The binder, a nanobody, covers a largely nonpolar surface of a cyanophage protein, the baseplate Pam3 plug gp18 domain-containing protein. This surface comprises the N-terminal segment, the face of neighboring strands and the adjoining loops. Structures and outcomes alike come from computation, and no binding has been measured.

Target sequence: MGISTIPLRAIASQSVNVILAGQPCTIDLRQRGGRQYLSLSLNGTPICQGVLLVNRSAIVRAAYTGFIGDIAVIDTQGDDAPEYTGWGTRWFLAFNDAV

Starting nanobody: QVQLQESGGGLVQPGGSLRLSCAASGRISSRDPMSWFRQAPGKEREFVAVALHIGNATFYADSVQGRFTVSRDDAKNTVYLQMNSLKPEDTAVYYCAILVITPNFEPSEYWGQGTQVTVSS

Folding the sequences together gives this model.
Amino acid sequence: MGISTIPLRAIASQSVNVILAGQPCTIDLRQRGGRQYLSLSLNGTPICQGVLLVNRSAIVRAAYTGFIGDIAVIDTQGDDAPEYTGWGTRWFLAFNDAV
Amino acid sequence: QVQLQESGGGLVQPGGSLRLSCAASGRISSRDPMSWFRQAPGKEREFVAVALHIGNATFYADSVQGRFTVSRDDAKNTVYLQMNSLKPEDTAVYYCAILVITPNFEPSEYWGQGTQVTVSS
Repeated sequence: MGISTIPLRAIASQSVNVILAGQPCTIDLRQRGGRQYLSLSLNGTPICQGVLLVNRSAIVRAAYTGFIGDIAVIDTQGDDAPEYTGWGTRWFLAFNDAV
Repeated sequence: QVQLQESGGGLVQPGGSLRLSCAASGRISSRDPMSWFRQAPGKEREFVAVALHIGNATFYADSVQGRFTVSRDDAKNTVYLQMNSLKPEDTAVYYCAILVITPNFEPSEYWGQGTQVTVSS
């Protein structure tokens, strides 16, 4: 159990397929109005859609979703919302499998 | 808590290769991202490469893509930077960094003291 980071490229929009605690997930990131929004699917089923990303806010939060764990953005240099050019250097998408 | 020590720097001719090592000790995990940064004289520190746990993913700055390879040996808590086709503009002090994230999503970054790489004819 522990904290891992989800691999992201420093580009404005992306769709990433990852295995999170044995769960086949798709994470979709989209840029709108200078901000990053996240959608998460598990086995093709939406868990959350179009969540505005802010620093250190748990994204899924609900025990009833069937998703094991939670996700948050980590700003390593302050308390700012992620900018896409900083993915992988300043901002990281963290997954906690022990929630 | 976490100590990082880089090694493997030196003087090399253009077109040459070097392999940097960064040994980590203390309270670390194979899940913690390990990165390389560099700082040339008169310039700001810039990102070079990162090795992530999930998917064994690696990412590189555009200026080194295709020439540098980051890898890690989790049994030794060591990250490597293989630098090929070196150019004079790669001359810098190279720093290793590790990001440790607590269960409360609080980050801590730890840095090594750096190793000098000089590419000169």

Numbering runs sequentially along each chain rather than by an antibody scheme. Substitutions are always in the binder, and each variant is compared with its parent, the best design so far.

The first variant combines F59D and P107T. Phe59 in CDR2 lies against target Pro7, Leu8 and Arg9, and Pro107 in CDR3 against target Ile74 and Thr76. Predicted affinity decreases sharply, and the binder cannot be placed reliably. Both replacements put polar groups at packed positions, but their effects cannot be separated.

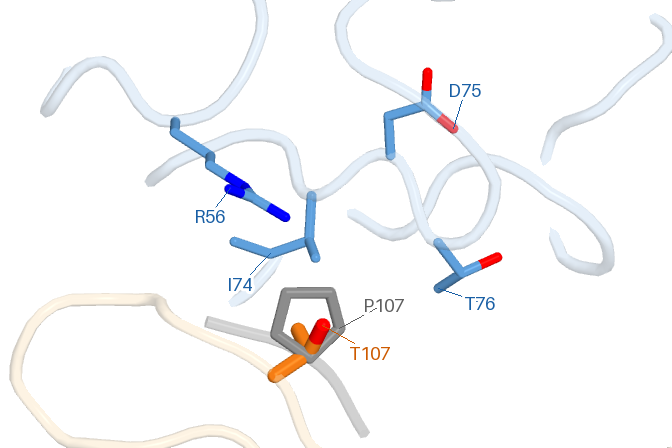
P107T beside target Arg56, Ile74, Asp75 and Thr76, with the old side chain gray, the new one orange and target residues blue. Here and below, any dashes link polar atoms that lie close in one sampled model; the text counts only contacts that most of the models share.

E106Y replaces a CDR3 glutamate that only grazes target Arg56. The result is a predicted gain, and this variant becomes the parent. Tyr106 rests against the arginine and hydrogen bonds to it, so the ring probably supplies contact that the flexible glutamate lacks here.

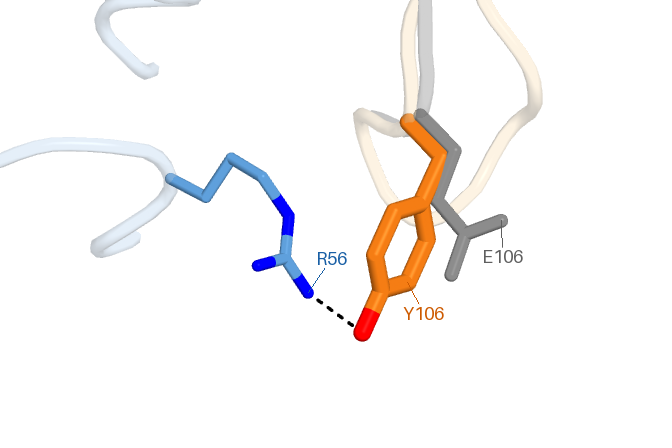
E106Y beside target Arg56.

H53W and S108Y alter His53 in CDR2, which brushes target Ser4, and Ser108 in CDR3, which has no lasting contact. The calculation strongly disfavors the pair. Trp53 reaches target Thr5 and Phe92, while Tyr108 finds no partner. The binder shifts, and its Arg31 loses contacts with target Gly2, Ser4 and Asp97, suggesting that the added bulk does not fit the earlier pose.

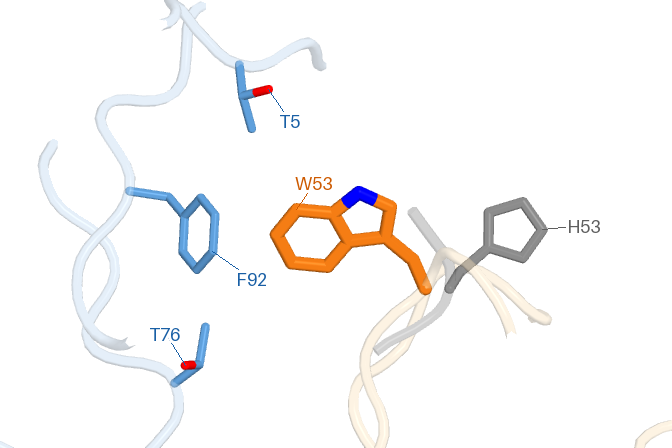
H53W with target Thr5, Thr76 and Phe92, the old binder laid onto the new pose.

I54L and G55L are neighbors in CDR2. Ile54 touches target Ser4 through Pro7 as well as Val18, whereas Gly55 makes no steady contact. Predicted affinity increases, and both are carried forward. Leu54 keeps target Ser4, Ile6 and Pro7, and Leu55 meets Pro7 and Val18. Together they may cover this nonpolar patch more fully.

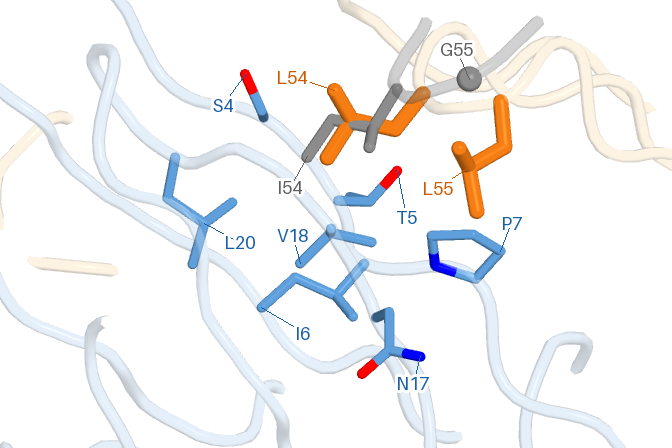
I54L and G55L with target Ser4 through Pro7, Asn17, Val18 and Leu20.

Y106P removes the tyrosine that engages target Arg56. A large predicted loss follows, with no dependable pose. Proline cannot make the side-chain hydrogen bond and may also distort CDR3.

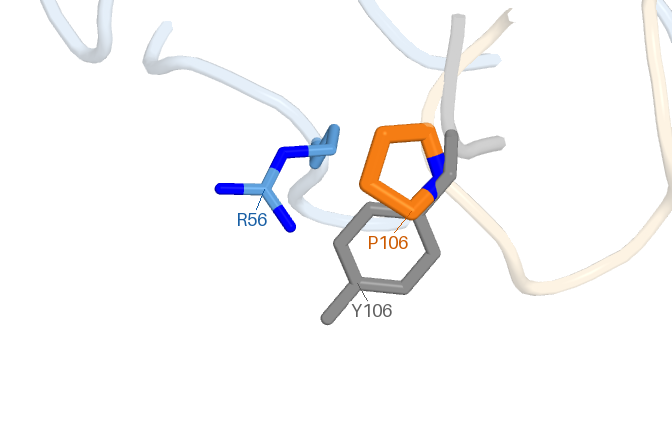
Y106P near target Arg56, the variant laid onto the parent's pose.

Y106E returns the same Arg56-facing position to glutamate. This variant is a much poorer predicted binder, and its placement is uncertain. The direction agrees with the earlier gain from tyrosine, but the contacts do not explain the size, since the starting design docks with glutamate here.

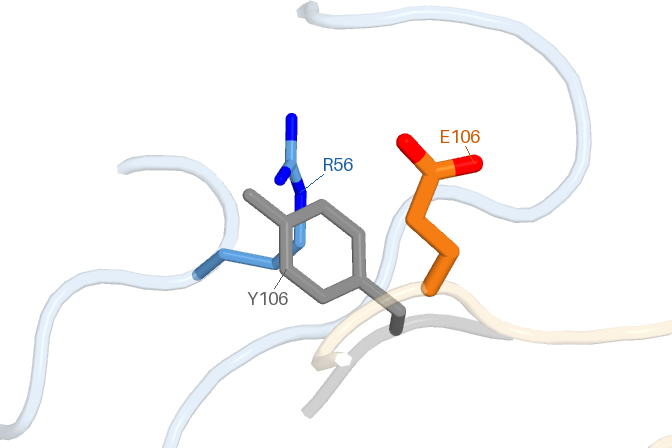
Y106E near target Arg56, the variant laid onto the parent's pose.

I101L and Y106D change CDR3 Ile101, which sits against target Ile3 and Ile74, along with the tyrosine at target Arg56. Predicted affinity falls steeply, and no reliable complex emerges. Aspartate's short reach or leucine's different branching could be responsible.

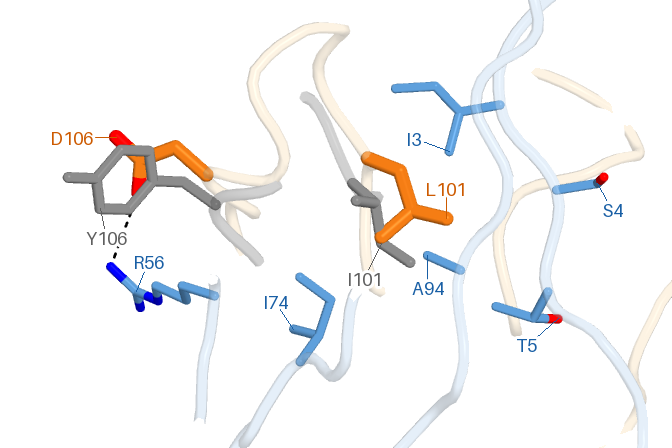
I101L and Y106D with target Ile3, Ser4, Thr5, Arg56, Ile74 and Ala94.

P103L replaces a CDR3 proline whose backbone hydrogen bonds to target Asn96. Predicted affinity is essentially unchanged, and the parent is retained. Leu103 preserves that bond and adds contacts with target Gly2, Ile3 and Ala98. These lie near the chain ends, where mobility may limit their value.

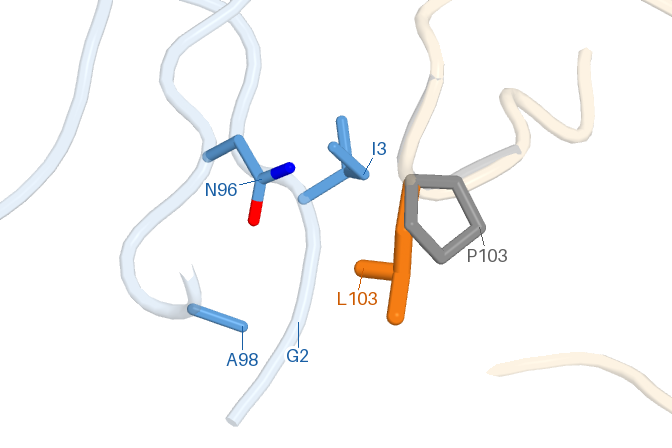
P103L with target Gly2, Ile3, Asn96 and Ala98.

F105V shrinks the CDR3 residue that covers target Ile71, Ala72, Ile74, Ala94 and Asn96. It is heavily disfavored by the calculation, which finds no convincing pose. Valine is probably too small to span this patch.

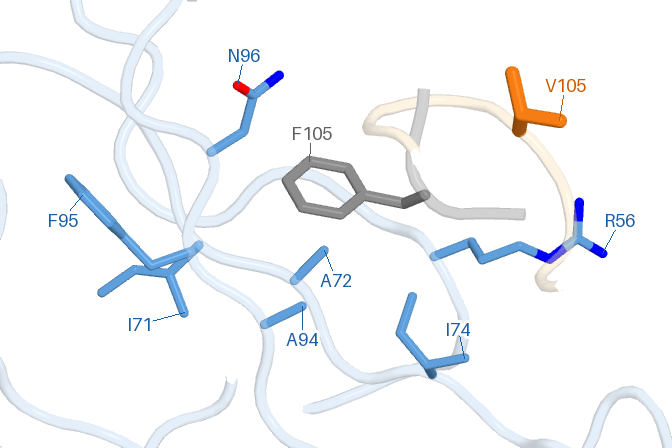
F105V with target Arg56, Ile71, Ala72, Ile74 and Ala94 through Asn96, the variant laid onto the parent's pose.

F59M and E109T alter the phenylalanine on target Pro7, Leu8 and Arg9 and a CDR3 glutamate that skims target Thr76. The variant is a better predicted binder and becomes the parent. Met59 lies against target Trp87 and Gly88 instead, Thr109 remains marginal, and the binder's Phe105 gains a backbone hydrogen bond to target Arg56. Methionine's flexibility may help, although neither substitution is tested alone.

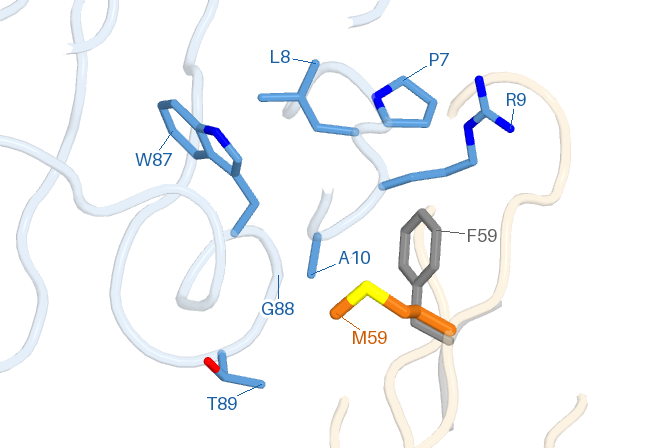
F59M with target Pro7 through Ala10 and Trp87 through Thr89.

F105L and P107R replace the ring over the target's Ala72–Ala94 patch and the proline on target Ile74 and Thr76. The predicted loss is large, and the docking is unreliable. Leucine offers less surface, while arginine brings bulk and charge to a packed position; either could be costly.

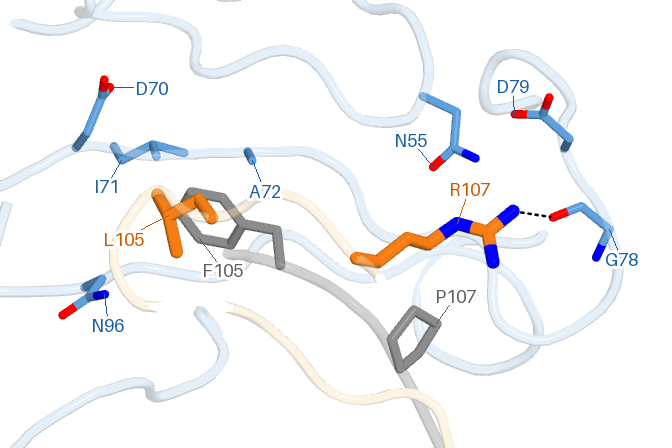
F105L and P107R with target Asn55, Asp70, Ile71, Ala72, Gly78, Asp79 and Asn96.

L54T and T109L change the leucine on target Ser4, Ile6 and Pro7 and the threonine at the edge of target Thr76. Predicted affinity decreases markedly. Thr54 hydrogen bonds to the backbone of target Thr5 but keeps only Pro7 as a packing partner, and Leu109 makes no steady contact. The new bond may not repay the lost packing.

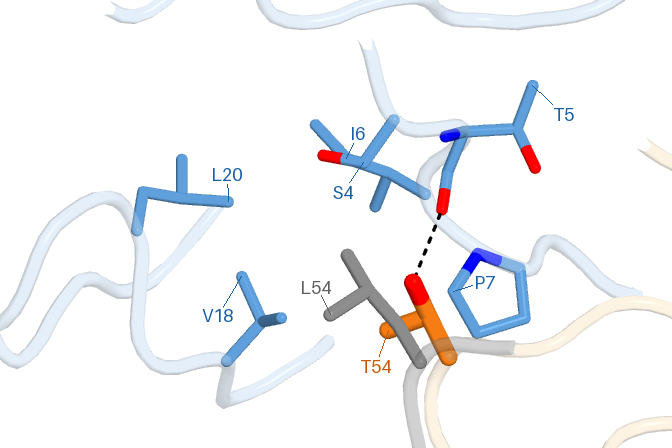
L54T with target Ser4 through Pro7, Val18 and Leu20.

F105W enlarges the ring on target Ile71, Ala72, Ile74, Ala94 and Asn96. The calculation favors it, and it is carried forward. Trp105 keeps those partners and also lies against target Arg56, Asp70 and Phe95, though the backbone bond to Arg56 is gone. The broader indole probably covers the patch more completely.

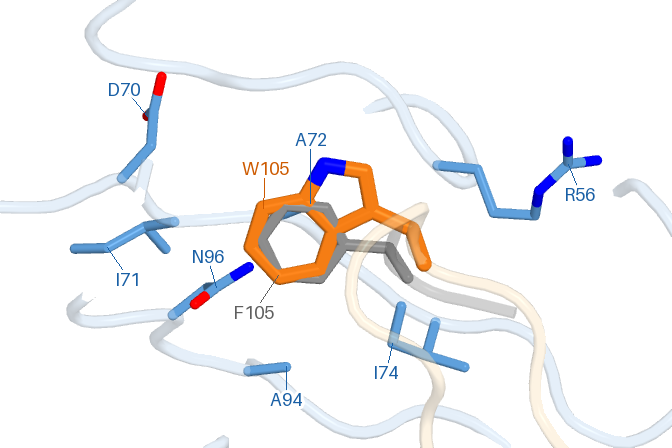
F105W with target Arg56, Asp70, Ile71, Ala72, Ile74, Ala94 and Asn96.

Y106E again removes the tyrosine at target Arg56, now in the Trp105 parent. Predicted affinity stays about level, and tyrosine is kept. Glu106 forms a salt bridge with the arginine. The contrast with the earlier loss suggests that the intervening substitutions, perhaps F105W, steady the interface enough for glutamate to serve.

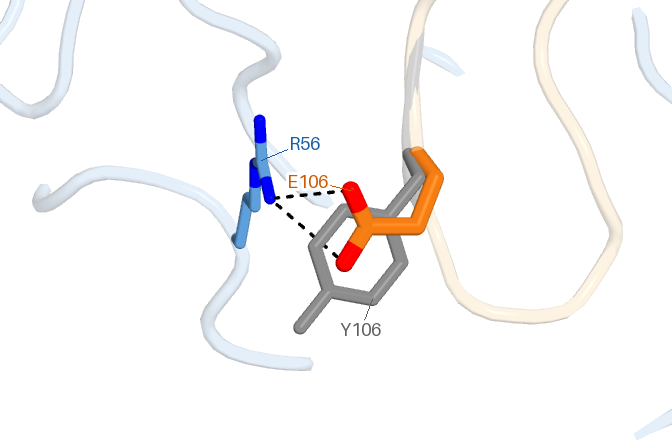
Y106E beside target Arg56.

P33S replaces a CDR1 proline resting on target Thr5 and Phe92. The outcome is a large predicted loss. Ser33 hydrogen bonds to Thr5 but leaves Phe92, and the binder's Arg31, Pro103 and Trp105 also lose contacts. Proline probably provides both nonpolar packing and a fixed loop shape.

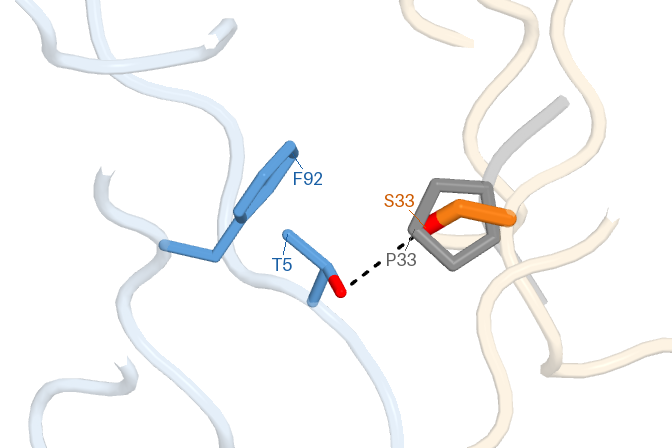
P33S with target Thr5 and Phe92.

L52M and W105V alter CDR2 Leu52, which touches target Pro7, and the tryptophan spanning the Ala72–Ala94 patch. This is a far poorer predicted binder, without a trustworthy pose. The earlier F105V result suggests that valine could account for the loss, leaving the effect of methionine unknown.

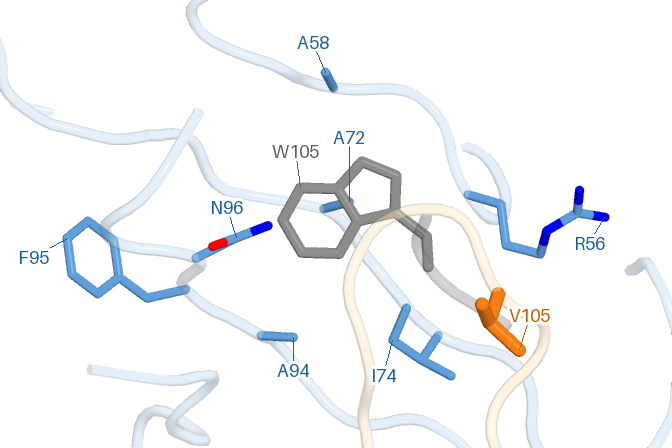
W105V with target Arg56, Ala58, Ala72, Ile74 and Ala94 through Asn96, the variant laid onto the parent's pose.

Y106R and P107V replace the tyrosine on target Arg56 and the proline on target Ile74 and Thr76. Predicted affinity decreases. Val107 retains both partners, but Arg106 brings a positive charge close to Arg56, and the binder's Pro103 loses its bond to target Asn96. Repulsion is a plausible cause, as is a looser loop.

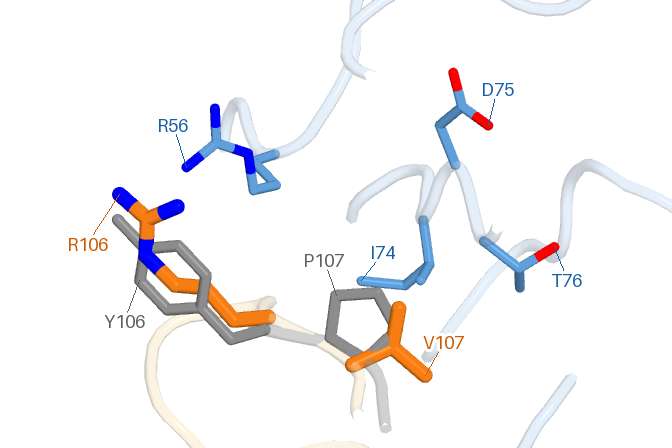
Y106R and P107V with target Arg56, Ile74, Asp75 and Thr76.

L52I and L54V change two leucines that contact target Pro7, the second also touching Ser4 and Ile6. The calculation disfavors them by a wide margin. Ile52 still meets Pro7, but Val54 only grazes Ser4, and the binder's Pro33 parts from target Phe92. Like threonine, valine may be too short for position 54.

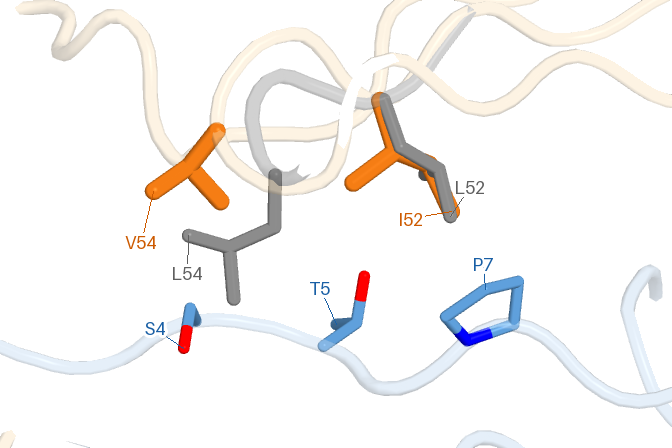
L52I and L54V with target Ser4, Thr5 and Pro7, the old binder laid onto the new pose.

R31W and I101L replace CDR1 Arg31, which touches target Ile3 and hydrogen bonds to Ser4, and the isoleucine on target Ile3 and Ile74. Predicted affinity drops substantially. Leu101 keeps both partners, whereas Trp31 lies on Ser4 without the hydrogen bond, and the binder's Leu54 and Pro103 each lose a contact. This points toward R31W without isolating it.

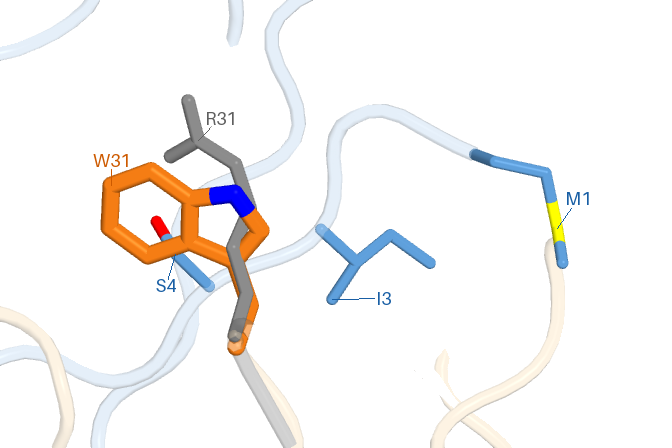
R31W with target Met1, Ile3 and Ser4.

The best design overall carries I54L, G55L, F59M, F105W, E106Y and E109T. It is a far better predicted binder than the starting nanobody, and its interface is modelled with confidence.

Final nanobody: QVQLQESGGGLVQPGGSLRLSCAASGRISSRDPMSWFRQAPGKEREFVAVALHLLNATMYADSVQGRFTVSRDDAKNTVYLQMNSLKPEDTAVYYCAILVITPNWYPSTYWGQGTQVTVSS

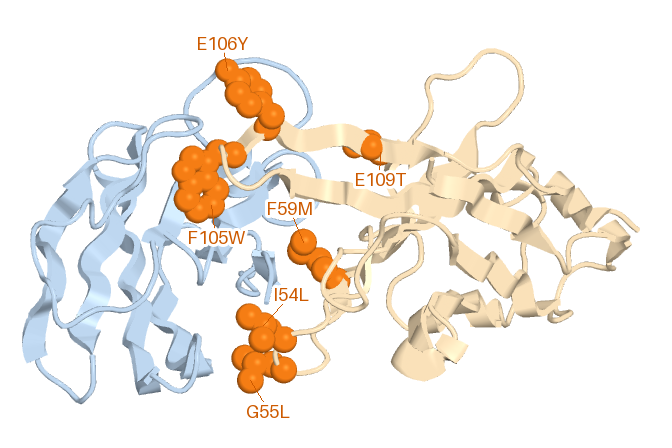
The final complex, with the target pale blue, the binder pale orange and side chains that differ from the start as orange spheres.

For this target, the predictions favor a large aromatic residue at binder position 105, with tryptophan the best of those tried, over target Ile71, Ala72, Ile74 and Ala94. Binder position 106 faces target Arg56 and is best served by tyrosine, with glutamate comparable only in the later, Trp105 background. In CDR2, the favored arrangement has leucines at 52, 54 and 55 around target Pro7 and methionine at 59 near target Gly88. The best design also keeps Pro33 on target Thr5 and Phe92, Arg31 bonded to target Ser4, and nonpolar Leu99, Ile101 and Pro107 across target Ile74 and Thr76.

The predictions argue against valine at 105, proline at 106 and serine at 33. On weaker evidence from paired substitutions, they also disfavor short side chains at 54, a bulky ring at 31 or 53, and positive charge beside target Arg56. Trading nonpolar packing for a single hydrogen bond brings no predicted benefit in these variants.